Client: The target is a putative anti-sigma regulatory factor, a serine/threonine protein kinase from Brachyspira: MKKYILKNNLEDITPLIEEICLEVKKYIGNNELDLFASALYEVIMNAIEHGNLNVLYETKKEWLKKNIYNKKLKELLKTDKAKNTHVEIILKIENENITINVKDQGLGFKPKQEAKKINNDGFARESGRGMMMIKSYFDEVKFNKKGNSITLIKFIQKEQ

The starting design is a 90-residue minibinder: ITNEIDVYNQKLVAKKGNIVTYNFLLKYKGFKFIVYLEAEKDDDGDWNPLDYEVYPLYRGFKMSEDEKEAMKELEEYEDEVSELLAKRIP

Modelled complex:
């Protein structure tokens, strides 16, 4: 079991994912590592943006339409809220599965409510497609009741 | 453009009737991208693109100018790339 504390520094995300990929690569195969990394990136970005920074999906959609998303995100990352919160990541590798828990310090978001939106629009735009990717790669995806902690489970065959 | 694309993975993401969505992992000009392709199966059994979206693989905060340009080319040549990818759907 390994625990990671990630500040809300976007440049720290890729090195963390690469470190986690080194831990899991012998269990999930090289041809799946990029899918794993991409799904984990979405989870971590959701924890920062929608969790710690409390950016609502509709607000992000409006910022993307106005082409100001990156500017607004940079401003939010300089706030006391961003400096005083973090993301906790727990990696657990067991005989039958890899478990990753990602917990933010936000008020929680409603991923099931966002999933309902993508059912009505067919294939999701930016805000919904991230969840579609996460659920397509991981075998189980579970949220706590508050919505600020997500557990990702990938089934493996460690002892073959 | 399609001669320079290396598709190295794909995965079914969603299916509803004759409509599927796949993600494809591809390399173009030294950069990795994930492409979502929605396609519909016609009466002849061929997959026809309906929707196409390109993202950098790690949707990171910073892309180099060369990576941004490569992504714009994948977006600009949507018809050619989507046709290439649709042929890979089983």
């Amino acid at each position: 079991m390994k625990k990671y504390i990630l500040k809300n520094n976007l440049e720290d995300i890729t090195p963390l994912i690469e470190e986690i990929c080194l831990e899991v690569k012998k269990y999930i195969g090289n041809n799946e590592l990029d899918l794993f990394a991409s799904a984990l990136y979405e989870v971590i970005m959701n924890a920062i943006e929608h969790g710690n920074l409390n950016v609502l999906y509709e607000t992000k959609k409006e910022w993307l339409k106005k082409n100001i998303y990156n500017k607004k995100l940079k401003e939010l990352l300089k706030t006391d809220k961003a400096k005083n919160t973090h993301v906790e990541i727990i990696l657990k590798i067991e005989n039958e599965n890899i478990t990753i828990n990602v917990k933010d310090q936000g008020l929680g978001f409603k991923p099931k409510q966002e999933a309902k939106k993508i059912n009505n629009d067919g294939f999701a735009r930016e805000s919904g497609r991230g969840m579609m990717m996460i659920k397509s790669y991981f075998d189980e995806v579970k949220f706590n009741k508050k919505g600020n902690s997500i557990t990702l489970i990938k089934f493996i065959q460690k002892e073959q | 453009i399609t001669n320079e694309i290396d598709v190295y993975n794909q995965k079914l993401v969603a299916k509803k009737g004759n409509i599927v969505t796949y993600n494809f992992l591809l390399k173009y000009k030294g950069f990795k991208f994930i492409v979502y392709l929605e396609a519909e199966k016609d009466d002849d059994g061929d997959w026809n693109p309906l929707d196409y979206e390109v993202y950098p693989l790690y949707r990171g905060f910073k892309m180099s100018e060369d990576e941004k340009e490569a992504m714009k080319e994948l977006e600009e040549y949507e018809d050619e790339v989507s046709e290439l990818l649709a042929k890979r759907i089983p």

Where do they meet?

Consultant: The binder's four strands and a loop lie against target helices carrying Asp34, Ser38, Tyr41, Glu42 and Arg129, next to a target loop that includes Phe123 and Arg125. All structures and outcomes here are computed, not measured. Each round is compared with the baseline, the best design up to that point.

Client: What does Thr21→Leu do? The binder's threonine, on strand 2, has no consistent contact with the target.

Consultant: Computed binding goes up, and Leu21 enters the baseline. The leucine rests against the target's Phe123 and Arg129, and binder Glu38 gains a salt bridge to that arginine. A longer nonpolar side chain probably reaches surface that threonine leaves uncovered.

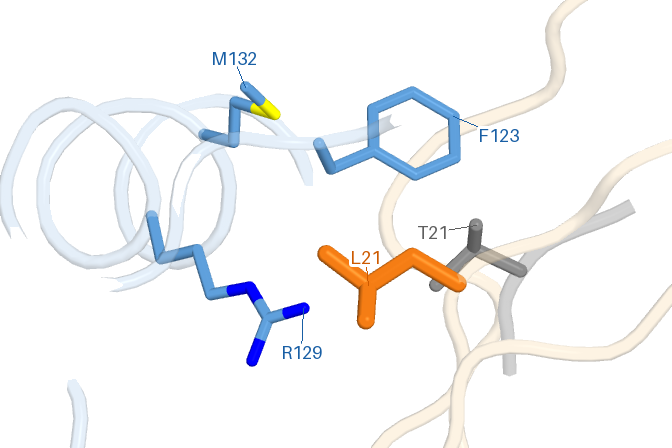
Thr21→Leu, with the old side chain in gray, the new one in orange, and target residues Phe123, Arg129 and Met132 in blue. The close-ups each come from a single predicted structure, whose polar contacts are dashed; the discussion ignores those that don't recur across predictions.

Client: On strand 1, binder Lys15 only grazes the target's Phe123. How does Lys15→Glu fare?

Consultant: Predicted affinity is about the same, so the baseline keeps lysine. Glutamate is just as marginal a neighbor of Phe123, which suggests that charge matters little here.

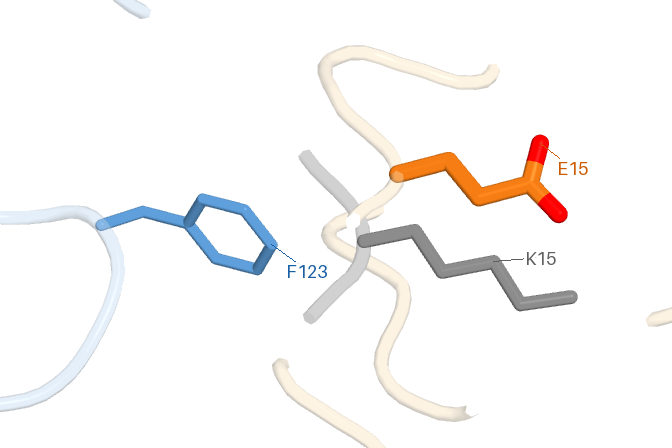
Lys15→Glu beside the target's Phe123.

Client: What about Ile34→Lys on strand 3, where the isoleucine makes faint contact with target Ser38?

Consultant: This variant is predicted to bind more tightly and becomes the baseline. Lys34 forms a hydrogen bond with Ser38 and a salt bridge with target Glu42, while binder Arg59 gives up its own bridge to Glu42. A long, positive side chain seems to suit this polar, acidic spot.

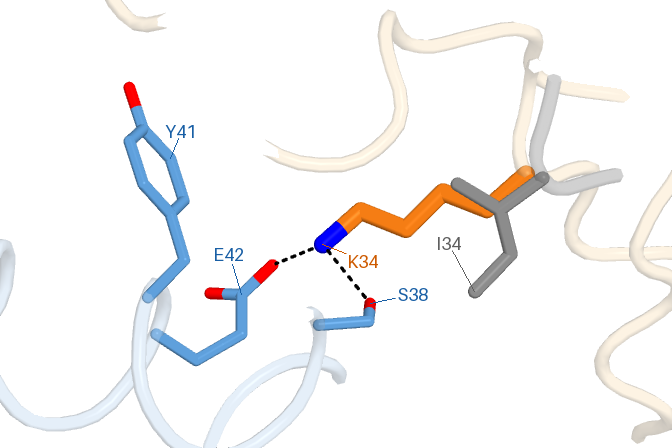
Ile34→Lys with target residues Ser38, Tyr41 and Glu42.

Client: Lys62, in the binder's loop, has no regular partner on the target. What happens with Lys62→Ile?

Consultant: The edit is expected to enhance affinity, and it is carried forward. Ile62 lies against the target's Glu11 and Thr14, and neighboring binder Phe61 picks up target Ile13. An uncharged side chain may let the loop settle against this helix.

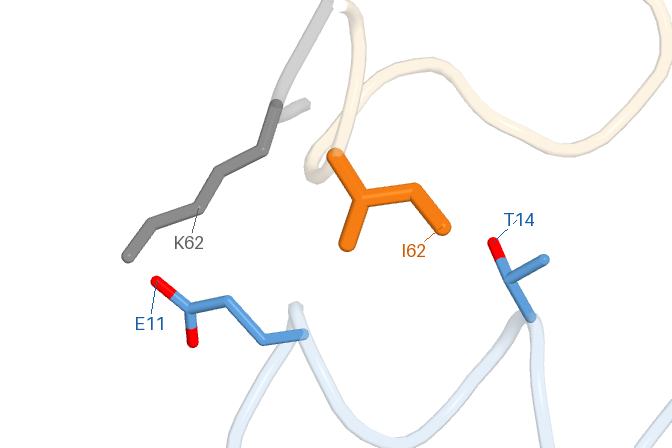
Lys62→Ile near the target's Glu11 and Thr14.

Client: With that isoleucine now against Glu11 and Thr14, what does Ile62→Glu do?

Consultant: Computed binding goes down, so Ile62 stays. The glutamate hardly reaches target Glu11, and binder Phe61 loses touch with target Ile13 and Tyr41. Repulsion between the two glutamates is a plausible cause.

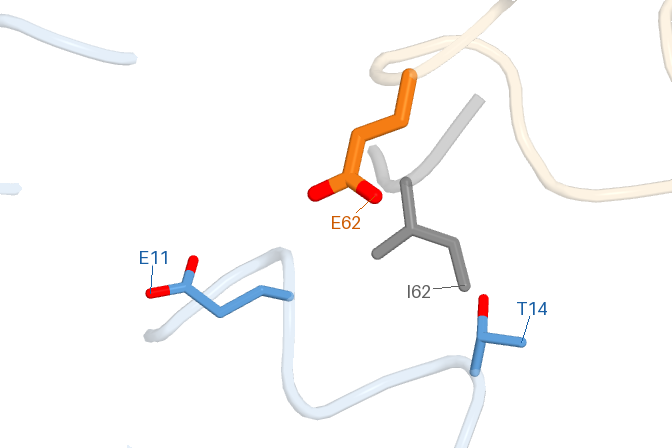
Ile62→Glu near the target's Glu11 and Thr14.

Client: Binder Asp51, on strand 4, forms salt bridges with the target's Arg125 and Arg129. How does Asp51→Ile turn out?

Consultant: It is predicted to destabilize the complex and is not kept. Isoleucine only brushes Arg129. Both bridges disappear, as does the one from binder Glu53 to Arg125. The likely lesson is that these arginines want negative partners, which a hydrocarbon side chain cannot replace.

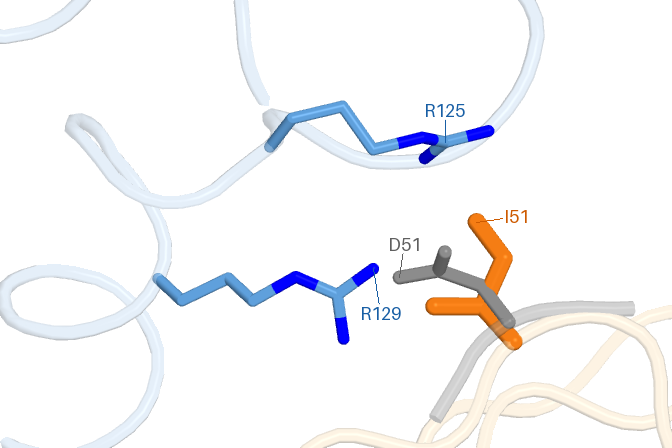
Asp51→Ile with target residues Arg125 and Arg129.

Client: And Val20→Phe? This strand 2 valine has only a glancing contact with target Phe123.

Consultant: Predicted affinity is lower, and the baseline retains valine. The phenylalanine makes the same slight contact with Phe123, so the contacts do not explain the drop.

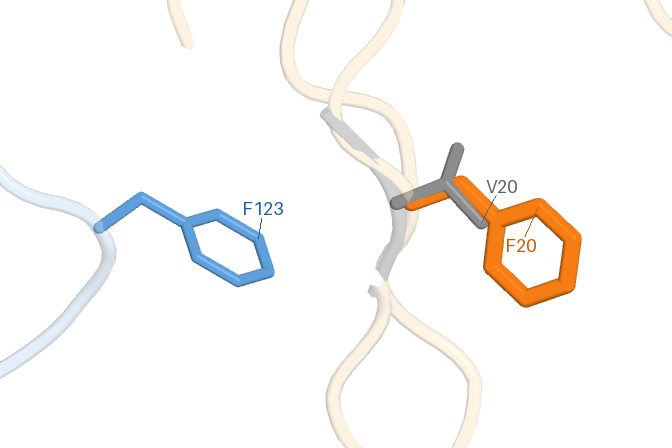
Val20→Phe beside the target's Phe123.

Client: Binder Lys34 has its hydrogen bond to target Ser38 and its salt bridge to Glu42. What comes of Lys34→Glu?

Consultant: The variant is predicted to bind far more weakly, so Lys34 remains. Glutamate still bonds to Ser38, but it puts a negative charge next to Glu42. Binder Arg59 regains its bridge to Glu42, while binder Tyr36 loses target Arg129 and Met133, and binder Tyr58 loses target Tyr41. With lysine ahead of both isoleucine and glutamate, charge appears to be what matters most here.

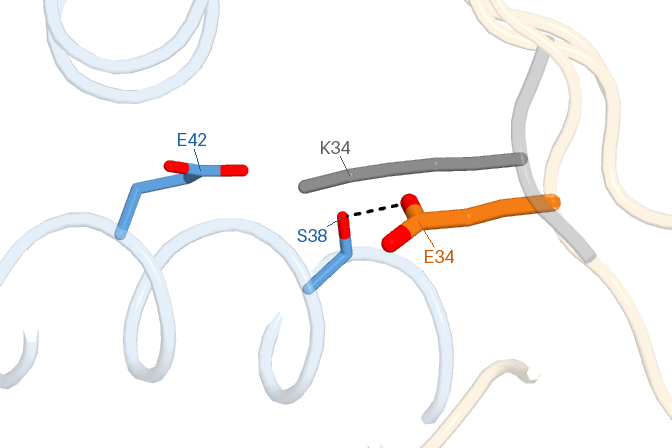
Lys34→Glu with target residues Ser38 and Glu42.

Client: Back in the loop, where Ile62 touches the target's Glu11 and Thr14, what about Ile62→Asn?

Consultant: Computed binding is essentially unchanged, and so is the baseline. Asparagine covers the same two residues and adds hydrogen bonds to Thr14 and the Glu11 backbone, although binder Phe61 loses target Ile13 and Tyr41. These gains and losses may cancel. The position apparently accepts a neutral polar side chain as well as a hydrophobic one.

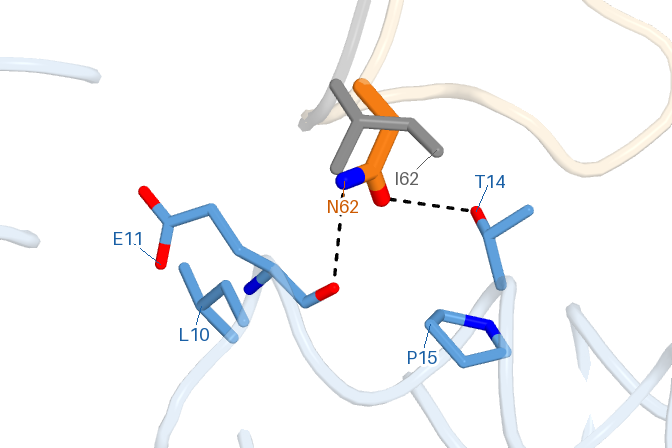
Ile62→Asn among target residues Leu10, Glu11, Thr14 and Pro15.

Client: In the same loop, binder Tyr58 contacts the target's Thr14, Ile17, Glu18, Ala37 and Tyr41, with a backbone hydrogen bond to Thr14. What is the effect of Tyr58→Ser?

Consultant: Predicted affinity is much lower, and the edit is dropped. Serine only skims Thr14 and Tyr41. Its neighbors suffer too: binder Phe61 loses target Ile13 and Tyr41, and binder Ile62 loses Thr14. The large ring probably fills the space between two target helices and positions the rest of the loop.

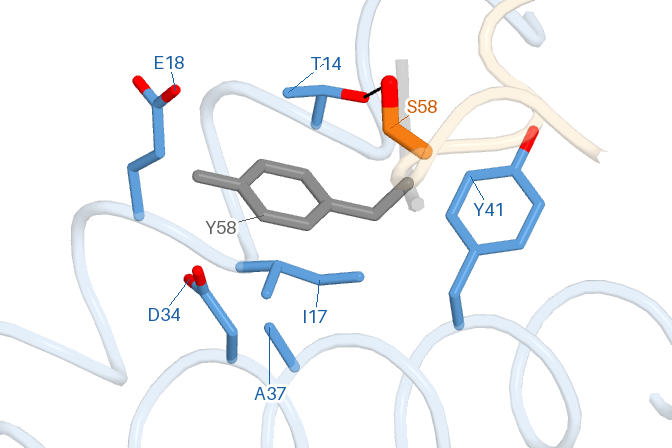
Tyr58→Ser with target residues Thr14, Ile17, Glu18, Asp34, Ala37 and Tyr41.

Client: How about Leu12→Arg on strand 1? The leucine is just within reach of target Ser136.

Consultant: This round leaves computed binding about where it was, and Leu12 stays. Arginine has equally little contact with Ser136, so its charge seems to find no partner.

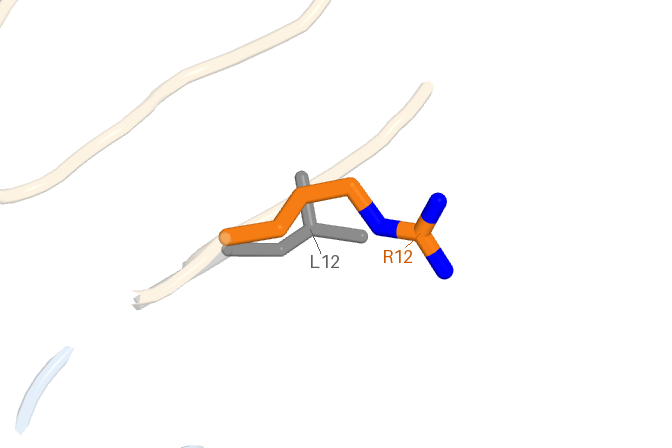
Leu12→Arg, with no target residue near enough to be drawn.

Client: Binder Ile19, on strand 2, leans on the target's Phe123. What does Ile19→Arg give?

Consultant: It is predicted to bind about as tightly as the baseline, which keeps isoleucine. Arginine also lies against Phe123, perhaps because the hydrocarbon part of its side chain can stand in for the old one.

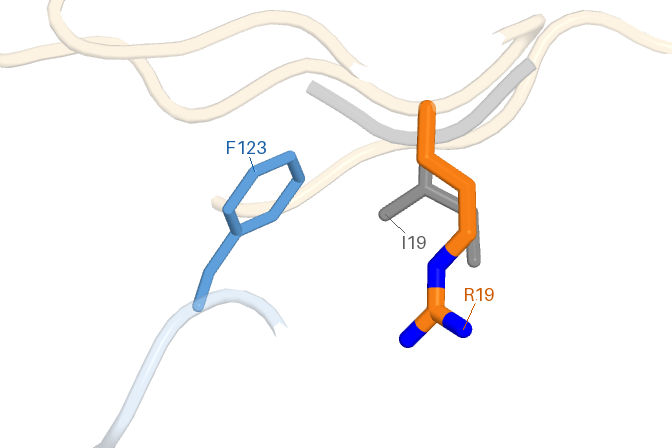
Ile19→Arg beside the target's Phe123.

Client: What about Tyr58→Lys? The tyrosine still spans the target's Thr14, Ile17, Glu18, Ala37 and Tyr41.

Consultant: That edit is expected to reduce affinity sharply, so tyrosine is retained. The prediction gives no reliable placement of the binder, and therefore no new contacts to describe. Taken with the serine result, it suggests that neither a small polar group nor a long charged one substitutes for the ring.

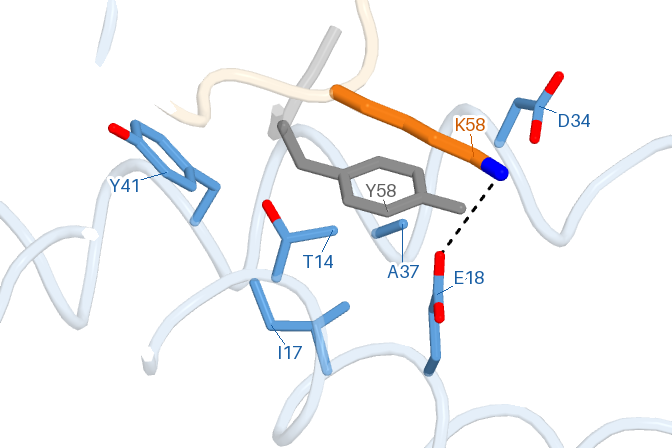
Tyr58→Lys with target residues Thr14, Ile17, Glu18, Asp34, Ala37 and Tyr41.

Client: On strand 3, binder Glu38 touches target Phe123 and forms a salt bridge with Arg129. How does Glu38→Ile compare?

Consultant: The design is predicted to bind more weakly, and Glu38 stays. Isoleucine contacts both target residues but cannot form the bridge, and binder Asp51 and Glu53 lose their bridges to target Arg125. As at position 51, nonpolar contact seems a poor trade for charge pairing.

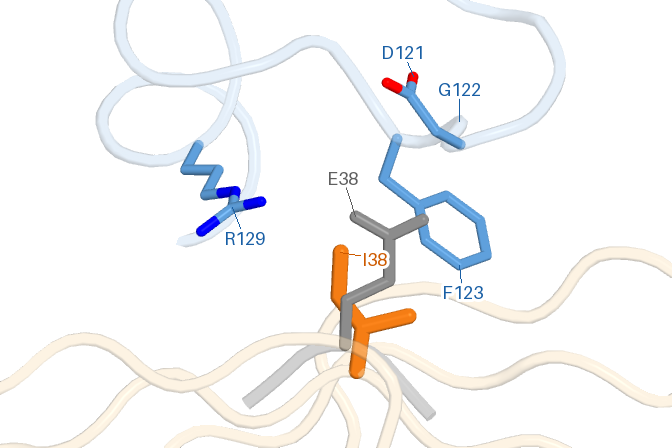
Glu38→Ile with target residues Asp121, Gly122, Phe123 and Arg129.

Client: Returning to binder Val20, at the fringe of target Phe123, what does Val20→Met do?

Consultant: There is no appreciable change in predicted affinity, and valine is kept. Methionine remains at the fringe, while binder Phe61 loses target Ile13. The position may tolerate a flexible chain more easily than a rigid ring, though the contacts do not show why.

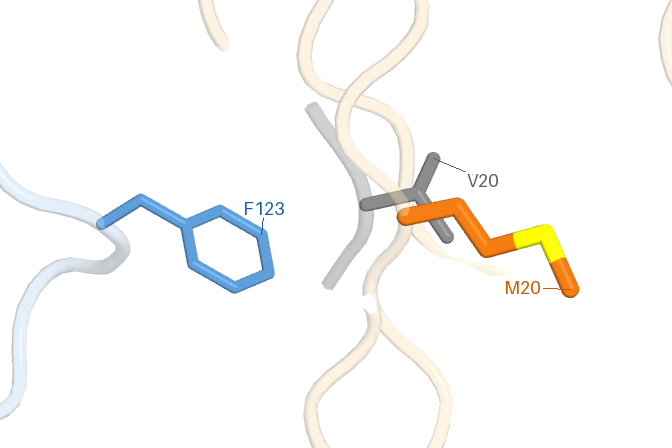
Val20→Met beside the target's Phe123.

Client: In the baseline, Lys11 on strand 1 rests against target Ser136. What happens with Lys11→Leu?

Consultant: The edit is predicted to stabilize the complex, and it joins the baseline. Leu11 nestles among the target's Leu35, Met133, Ser136 and Tyr137, and the backbone of binder Leu12 gains a hydrogen bond to Ser136. This largely hydrophobic patch probably accommodates leucine more readily than a charged amine that prefers water.

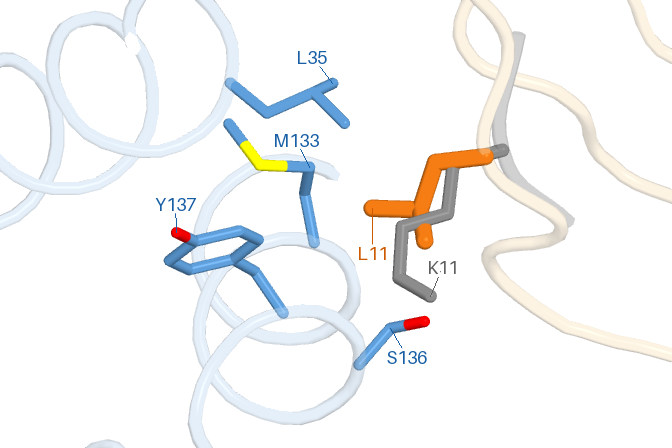
Lys11→Leu among target residues Leu35, Met133, Ser136 and Tyr137.

Client: And Ile62→Phe, at the loop position that meets the target's Glu11 and Thr14?

Consultant: Computed binding holds roughly level, so Ile62 remains. The ring contacts target Leu10 and Glu11. Binder Phe61 gains target Tyr69 and Asn70 but loses Ile13, while binder Leu11 and Tyr58 lose target Leu35 and Ile17, respectively. The larger side chain appears to rearrange contacts without a net benefit.

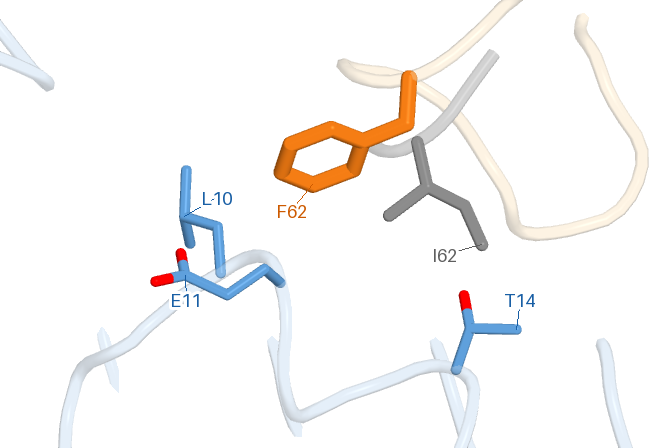
Ile62→Phe with target residues Leu10, Glu11 and Thr14.

Client: Which design ranks highest overall?

Consultant: The one carrying Lys11→Leu + Thr21→Leu + Ile34→Lys + Lys62→Ile. Its predicted affinity is much higher than that of the starting design, and its interface is modelled with confidence. Its sequence is: ITNEIDVYNQLLVAKKGNIVLYNFLLKYKGFKFKVYLEAEKDDDGDWNPLDYEVYPLYRGFIMSEDEKEAMKELEEYEDEVSELLAKRIP

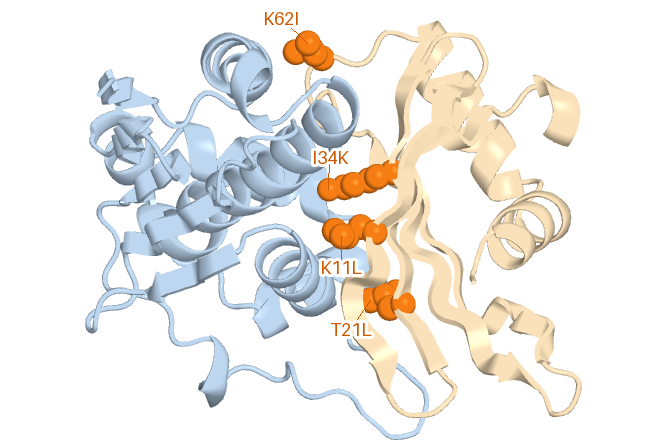
The whole final complex, with the target in pale blue, the binder in pale orange, and the side chains that differ from the start as orange spheres.

Client: So what does this target want from a binder?

Consultant: In the binder's loop, the predictions strongly favor keeping Tyr58 between the target helices, where serine and lysine are both very costly. Phe61 makes broad contact nearby, though no edit tests it. Position 62 does best uncharged, with isoleucine, asparagine and phenylalanine about equal.

On the strands, they favor leucine at 11 for the patch around target Leu35, Met133 and Tyr137, and leucine at 21 against target Phe123 and Arg129. They also favor complementary charges: lysine at 34 facing target Glu42, and acidic residues at 38 and 51 facing the Arg125 and Arg129 pair. Binder positions 12, 15 and 19 tolerate the edits tried but gain nothing from them.

The things to avoid are glutamate at 34, either charge at 62, phenylalanine at 20, losing the ring at 58, and exchanging the acids that pair with the target's arginines for hydrophobic side chains.